The target is a bacterial DUF433 domain-containing protein.

Target sequence: MENQLIVRDPEILSGIPIFKGTRVPVKNLVDYLEAGDSLEDFLDDFPTMQKEKVVKFLNLSIKYYLAHDYESAA

Starting nanobody, numbered sequentially rather than by an antibody scheme: QVQLQESGGGLVQAGGSLRLSCAASGSFLAAYNMGWYRQAPGKEREQVAGIDYDGSTNYADSVKGRFTISRDNDTVYLQMNSLKPEDTAVYYCAARPVFAKPSSGRALYWGQGTQVTVSS

Predicted complex (target, then binder):
């Protein structure tokens, strides 16, 4: 059984990846963090987002990267 | 991250026209509403035009009927007609996430600005 964190809906922004249960694009989180904005700044601007969901996304993304990708630079 | 670069500013006589361009880089620009802002010396920055991800537009009363905002995939335009000396300002392109709270004071991404000077 899988717990989908990220989904695509053709009716929402032409199917770009969003957090399940919201209309919030994953890209917006990445852009905030890359701009130096805090997680709290992001959550303040997107009140339908839950902190736990963002933390889960970050943990899973890092875990996946550490398991699969960091070796490709060698 | 979205990076914005304005161009097309300059000196123009009253009654003239200019077309500003804003080149955006980054995937998922469809996740952003776009806008043009301006700031005259000693004044607060004000929004003059906006264009939402779905093509909907809005304008400040002071420019309505004279300015037209448009967009393609990665570029936003501001056509400025019937220019007045009061339109003299630095014009900034800005991107705001589509579903972010609209009252947020954070402008998420700004260009460097382009000067528009309208002589009488």
């Amino acid at each position: 059984m899988e717990n989908q964190l990220i989904v695509r809906d053709p009716e929402i922004l032409s199917g770009i990846p969003i957090f399940k249960g919201t209309r919030v694009p994953v890209k917006n989180l990445v852009d905030y963090l890359e701009a130096g904005d805090s997680l709290e700044d992001f959550l303040d601007d997107f009140p339908t987002m839950q902190k736990e969901k963002v933390v889960k996304f970050l943990n899973l993304s890092i875990k996946y990267y550490l398991a699969h990708d960091y070796e490709s630079a060698a | 991250q979205v990076q914005l670069q304005e161009s097309g500013g300059g000196l123009v006589q009253a009654g003239g026209s200019l077309r500003l361009s804003c080149a955006a880089s980054g995937s998922f620009l469809a996740a952003y509403n776009m806008g043009w802002y301006r700031q005259a010396p000693g004044k607060e920055r004000e929004q003059v035009a906006g264009i939402d991800y779905d093509g909907s537009t809005n304008y400040a009363d002071s420019v309505k009927g004279r300015f037209t905002i448009s967009r393609d995939n990665d570029t936003v335009y501001l056509q400025m007609n019937s220019l007045k000396p009061e339109d003299t300002a630095v014009y900034y392109c800005a991107a705001r996430p589509v579903f972010a709270k609209p009252s947020s004071g954070r402008a998420l991404y700004w260009g460097q600005g382009t000067q528009v000077t309208v002589s009488s």

Every structure and every shift in binding described here is a computed prediction, not a measurement.

Q: The first mutant changes A to V at position 100 in the binder's CDR3, where the alanine rests against target F46. What happens?

A: It ranks higher and becomes the working design. V100 keeps the contact with target F46 and also reaches D45, while binder L108 loses touch with target Y32. The branched side chain probably fills the space beside the F46 ring more fully.

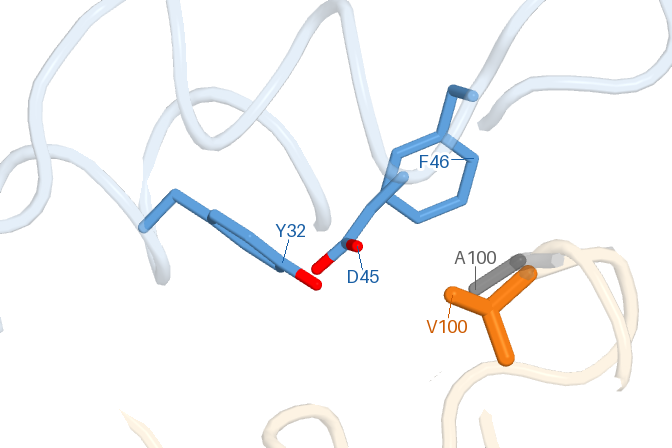
A to V at position 100, with the old side chain gray, the new one orange and target Y32, D45 and F46 blue. In every panel, a dashed line is a polar contact in that particular model; the text goes by what most predictions agree on, which may be fewer bonds.

Q: Binder F28 grazes target K27, binder P97 lies against target N28 and F46, and binder S103 has no steady partner. What about F to Y at position 28, P to A at 97 and S to T at 103?

A: Predicted affinity falls, and the changes are dropped. Y28 settles against target I16, P17 and K27, and binder R106 and A107 pick up contacts, but A97 hardly reaches the proline's partners. T103 stays free. The loss at 97 may outweigh the gains.

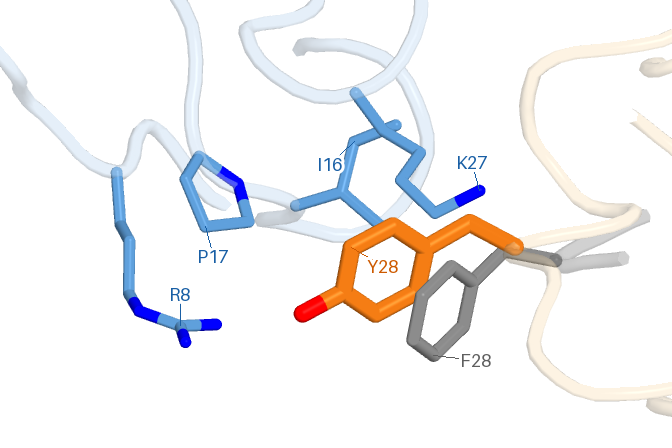
F to Y at position 28, beside target R8, I16, P17 and K27.

Q: How does P to A at position 97 fare alone, replacing the ring that meets target N28 and F46?

A: This is a poorer predicted binder, so the working design keeps its proline. A97 only brushes both residues. With the rest of the binder unchanged, nothing seems to make up for the lost packing.

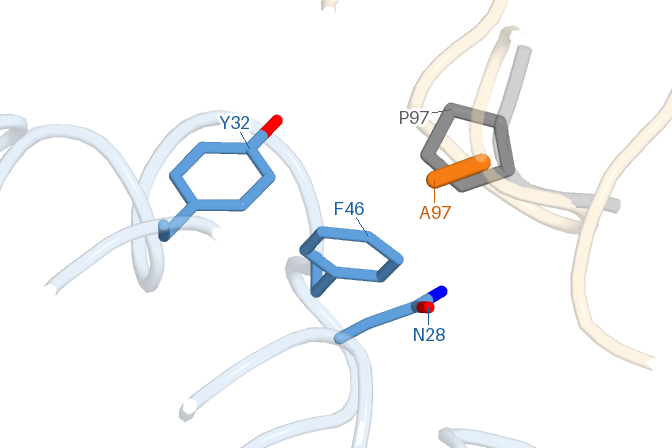
P to A at position 97, near target N28, Y32 and F46.

Q: In CDR1, binder A31 sits against target P25. What comes of A to L at position 31?

A: The mutant ranks about the same, and alanine stays. L31 touches target I16 and K27 instead of P25, and binder Q1 loses a backbone hydrogen bond to target D31. It looks like an even trade.

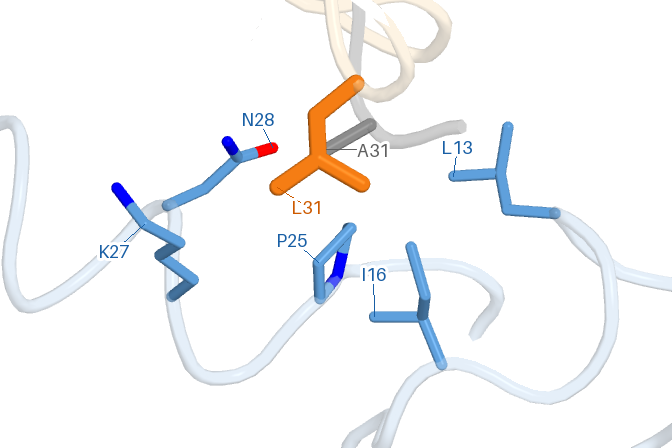
A to L at position 31, among target L13, I16, P25, K27 and N28.

Q: Next come F to L at position 28, Y to L at 32 and V to L at 98. Binder F28 skims target K27, binder Y32 hydrogen-bonds to target N28 and D31, and binder V98 leans on target L13. How do the leucines do?

A: They rank far lower and are not kept. The model cannot place this binder reliably, so its new contacts are unknown. Leucine has no hydroxyl to make the hydrogen bonds at 32, a plausible cause, though the other changes may share the blame.

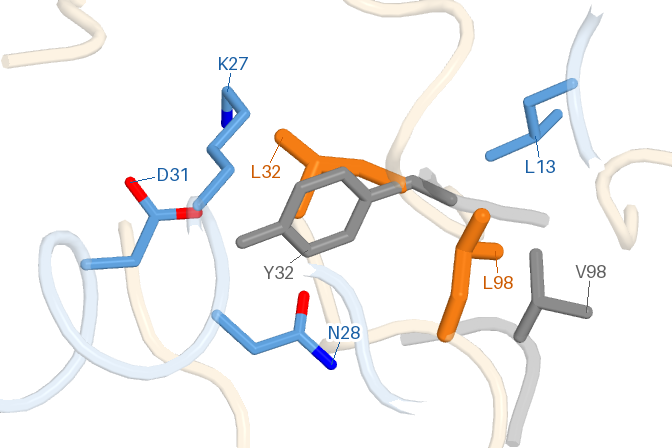
V to L at position 98 and Y to L at 32, with target L13, K27, N28 and D31.

Q: Binder Y32 bonds to target N28 and D31, binder V100 touches target D45 and F46, and binder S104 hydrogen-bonds to that same D45. What follows from Y to I at position 32, V to G at 100 and S to N at 104?

A: Predicted affinity falls steeply, leaving the working design as it is. No dependable arrangement of the complex emerges. Isoleucine removes a hydroxyl, glycine removes packing and can loosen a loop, and asparagine alters hydrogen-bond geometry. Any of these could contribute.

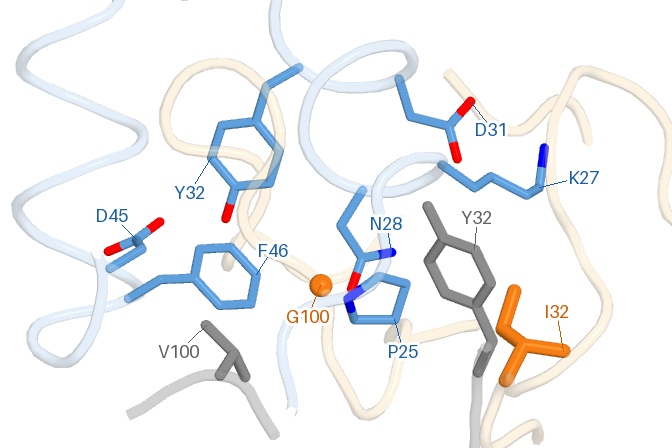
V to G at position 100 and Y to I at 32, overlaid on the earlier pose near target N28, D31, D45 and F46.

Q: What about A to Y at position 30, Y to H at 32 and A to Y at 107? Binder A30 lightly touches target L13 and I16, binder Y32 bonds to target N28 and D31, and binder A107 grazes target Y32 and D45.

A: The result is a much poorer predicted binder and is set aside. Its placement on the target is uncertain. The new tyrosines may crowd the interface, or the shorter histidine may miss the partners of binder Y32.

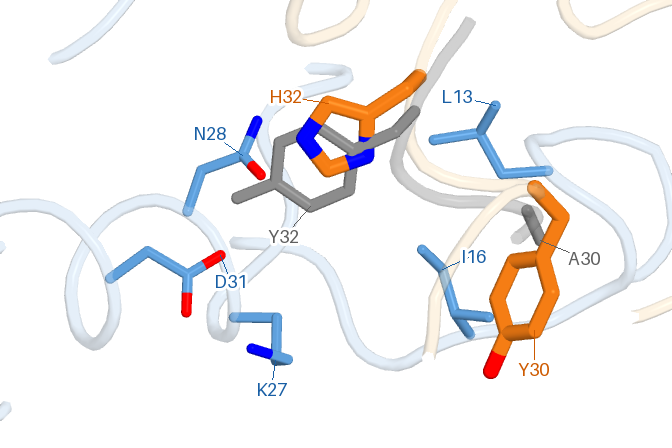
A to Y at position 30 and Y to H at 32, with target L13, I16, K27, N28 and D31.

Q: Binder S104 hydrogen-bonds to target D45. What does S to Y at position 104 do?

A: It ranks lower, so serine remains. Y104 scarcely meets D45. Elsewhere, binder Y32 loses its bond to target N28 and binder Q1 its packing against target E34, although binder L108 regains target Y32. Tyrosine probably carries its hydroxyl too far from the backbone to stand in for serine.

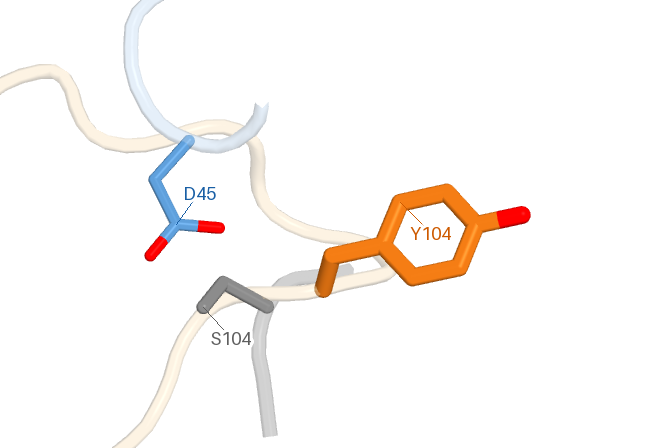
S to Y at position 104, next to target D45.

Q: Binder A31 touches target P25, and Y53 in the binder's CDR2 touches target L13. Binder R106 forms salt bridges with target D37 and D45 and lies along D41. How do A to I at position 31, Y to M at 53 and R to K at 106 fare?

A: Predicted affinity falls a long way, and none is adopted. There is no trustworthy pose to inspect. Lysine keeps the positive charge but lacks arginine's broad hydrogen-bonding head, which might matter among these aspartates. Its effect cannot be separated from the other two changes.

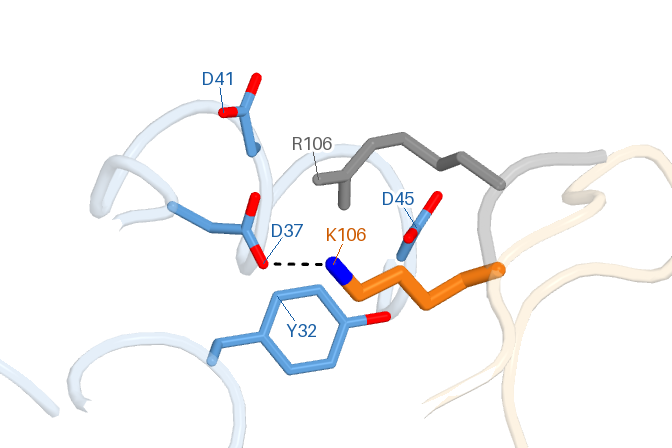
R to K at position 106, with target Y32, D37, D41 and D45.

Q: Binder M34 and G105 make no steady contact with the target, while binder P97 meets target N28 and F46. What happens with M to L at position 34, P to A at 97 and G to T at 105?

A: This mutant ranks far higher, and all three changes join V100 in the working design. A97 rests on target F46, while L34 and T105 still have no steady partner. Binder F28 gains target P17, and binder Y32 now bonds to target K27 and presses against D31. Binder Q1 lets go of target D31 and E34.

Since A97 alone ranks lower, the result appears to depend on L34, T105 or both. They may reshape or steady the loops from within, but the contacts do not establish how.

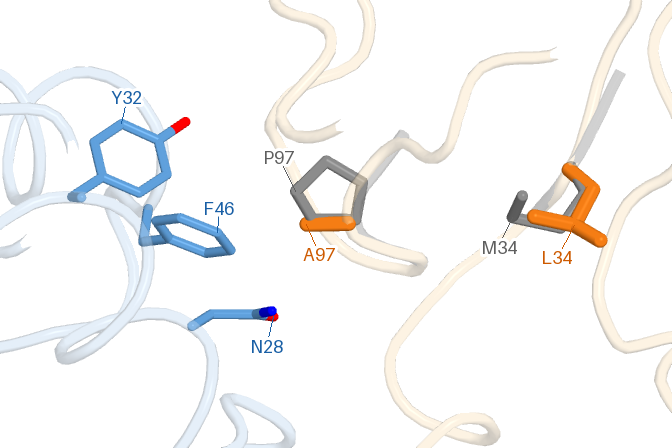
P to A at position 97 and M to L at 34, with target N28, Y32 and F46.

Q: Binder F28 now lies against target I16, P17 and K27, binder S104 bonds to target D45, and binder R106 pairs with target D37. What about F to V at position 28, S to L at 104 and R to D at 106?

A: The mutant is a far poorer predicted binder and is discarded. It docks differently, with V28 grazing target K63 and A67, L104 free and D106 hydrogen-bonded to target Q4. An acid facing acidic residues, along with the lost ring and hydroxyl, plausibly disfavors the original site.

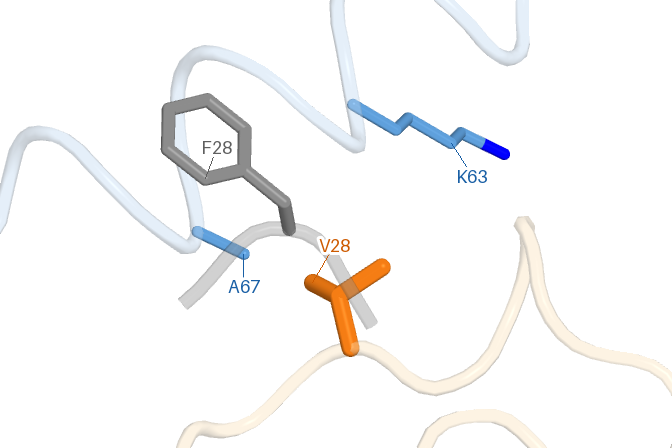
F to V at position 28 near target K63 and A67, with the old binder laid onto the new pose.

Q: Another mutant combines F to V at position 28, F to P at 99 and Y to L at 109. Binder F28 covers target I16, P17 and K27, binder F99 meets target L13 and R23, and binder Y109 bonds to target K27 and D31. Where does it rank?

A: Far lower, so the working design stands. The prediction settles on no reliable complex. Three aromatic rings disappear at once and proline may distort CDR3, so no single cause can be named.

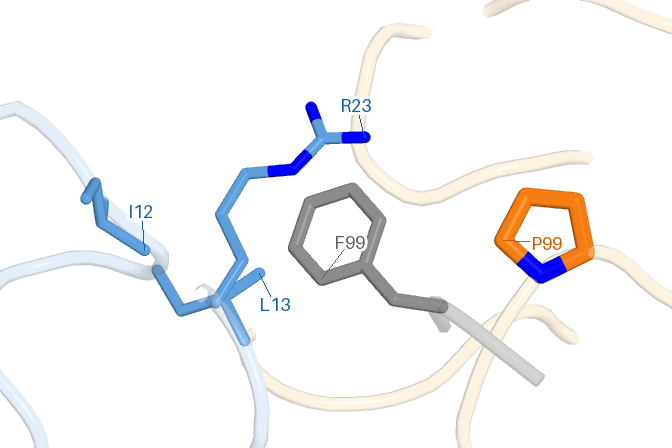
F to P at position 99, overlaid on the earlier pose beside target I12, L13 and R23.

Q: Binder L108 nestles against target D31 and Y32. What is the effect of L to F at position 108?

A: Predicted affinity falls sharply, and leucine is retained. F108 finds no steady contact. Binder K101 loses its packing against target D44 and P47, and binder R106 trades its salt bridge with target D37 for contact with target Y32 and D41. The larger, rigid ring probably fits badly and displaces the neighboring loop.

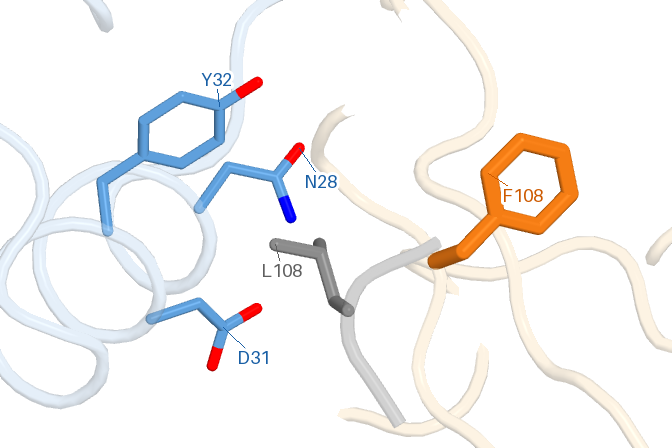
L to F at position 108, near target N28, D31 and Y32.

Q: Binder Y53 leans on target L13 and hydrogen-bonds to the backbone of target S14. How does Y to N at position 53 compare?

A: Predicted affinity is essentially unchanged, and the working design keeps tyrosine. N53 only skims L13 and lacks the bond to S14, suggesting that these CDR2 contacts contribute little.

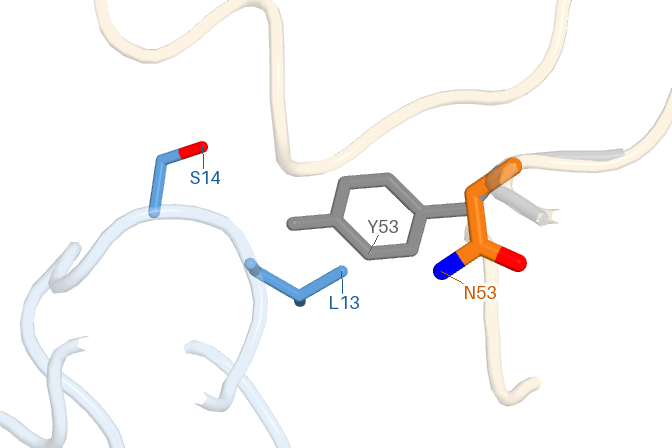
Y to N at position 53, beside target L13 and S14.

Q: Binder F28 touches target I16, P17 and K27, binder Y32 bonds to target K27 and D31, and binder F99 rests on target L13 and R23. What follows from F to V at position 28, Y to R at 32 and F to Y at 99?

A: The combination ranks much lower and is left behind. The binder shifts: V28 loses the target, R32 merely brushes target L13, and binder A30, A31 and K101 shed contacts. Y99 keeps the old partners, which points toward the CDR1 changes without proving it.

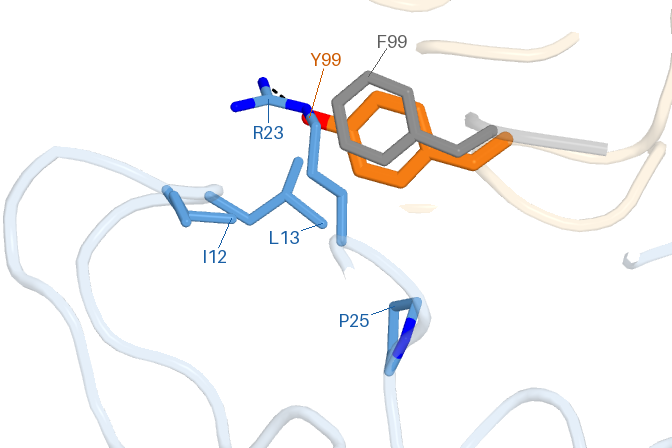
F to Y at position 99, with target I12, L13, R23 and P25.

Q: And F to L at position 99 alone, where the ring meets target L13 and R23?

A: That gives a poorer predicted binder, so phenylalanine stays. L99 holds target R23 but exchanges L13 for V24. New contacts from binder A31 and A97 to target N28, and from binder V98 to target P25, apparently do not compensate. A broad ring may span L13 and R23 better.

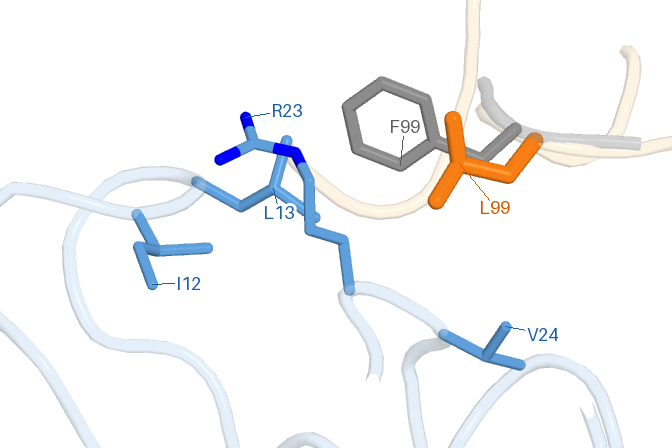
F to L at position 99, with target I12, L13, R23 and V24.

Q: Binder Y109 hydrogen-bonds to target K27 and D31 and also lies against D31. What does Y to F at position 109 do?

A: The ranking is about level, and tyrosine stays in the working design. F109 loses the hydrogen bonds but still rests on D31. The hydroxyl seems dispensable, perhaps because water serves those charged partners about as well.

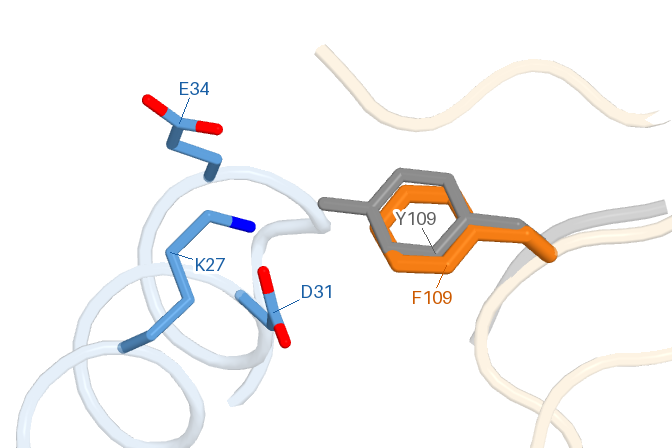
Y to F at position 109, near target K27, D31 and E34.

Q: What about Y to D at position 109, replacing that same partner of target K27 and D31?

A: Predicted affinity falls heavily, and the change is rejected. D109 has no lasting target contact, though binder R106 gains one with target Y32. Since phenylalanine is tolerated, the likely causes are the missing ring and a negative charge near target D31 and E34.

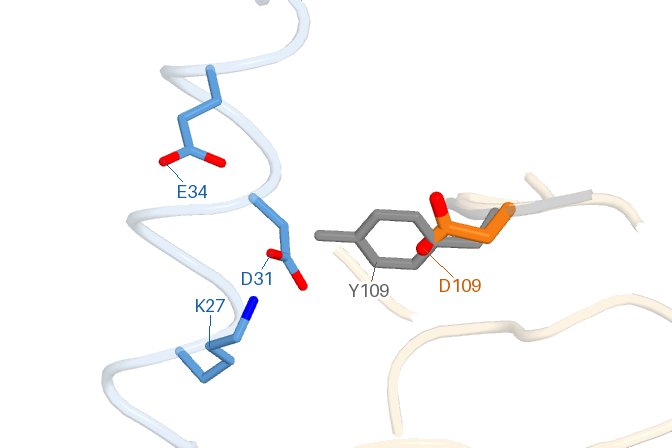
Y to D at position 109, near target K27, D31 and E34.

Q: Binder S27 grazes target K27, binder Y53 engages target L13 and S14, and binder S104 bonds to target D45. How do S to V at position 27, Y to F at 53 and S to E at 104 fare?

A: They rank far lower and are not carried forward. The binder's position cannot be predicted with confidence. Position 53 tolerates asparagine, so repulsion between E104 and target D45 is a likelier suspect, though that change is not tested alone.

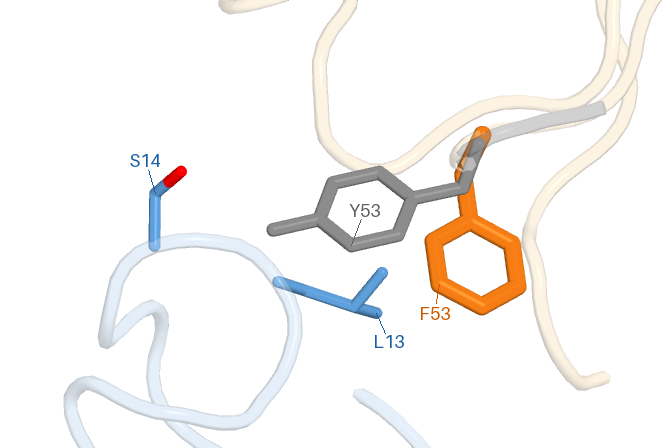
Y to F at position 53, overlaid on the earlier pose beside target L13 and S14.

Q: Which design comes out on top?

A: The working design with M to L at position 34, P to A at 97, A to V at 100 and G to T at 105. It is a far better predicted binder than the start, with a confidently modelled interface.

Final sequence: QVQLQESGGGLVQAGGSLRLSCAASGSFLAAYNLGWYRQAPGKEREQVAGIDYDGSTNYADSVKGRFTISRDNDTVYLQMNSLKPEDTAVYYCAARAVFVKPSSTRALYWGQGTQVTVSS

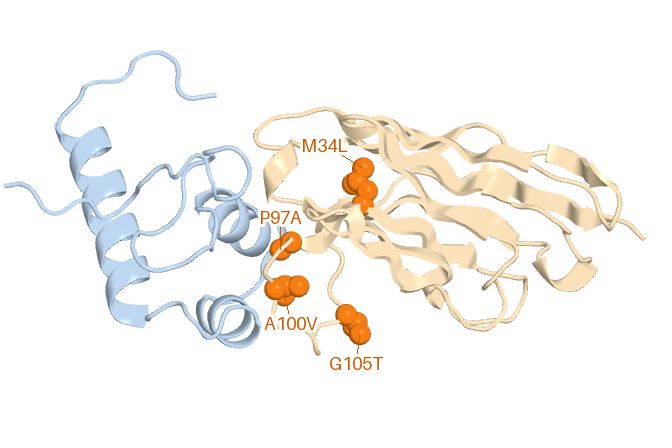
The whole final complex, with the target pale blue, the binder pale orange and side chains that differ from the start as orange spheres.

Q: What does this target want from a binder?

A: The predictions favor an interface carried by CDR1 and CDR3, with closely fitted nonpolar side chains. These include an aromatic ring at binder 99 against target L13 and R23, valine at 100 against target F46, and leucine at 108 against target D31 and Y32. Position 109 appears to need a ring, with or without a hydroxyl. Alanine at 97 is favored only in the company of L34 and T105.

They also favor keeping binder F28 on target I16, P17 and K27, and binder Y32 bonded to target K27 and D31, although both are changed only in combinations. Facing the target's acidic residues, the best design pairs binder K101 with D44 and binder R106 with D37, and offers the small hydroxyl of binder S104 to D45. Positions 31 and 53 look more forgiving.

The predictions argue against extra bulk at 104 or 108, leucine in place of the ring at 99, and acidic side chains near the target's aspartates, most clearly at 109 and possibly at 104 and 106.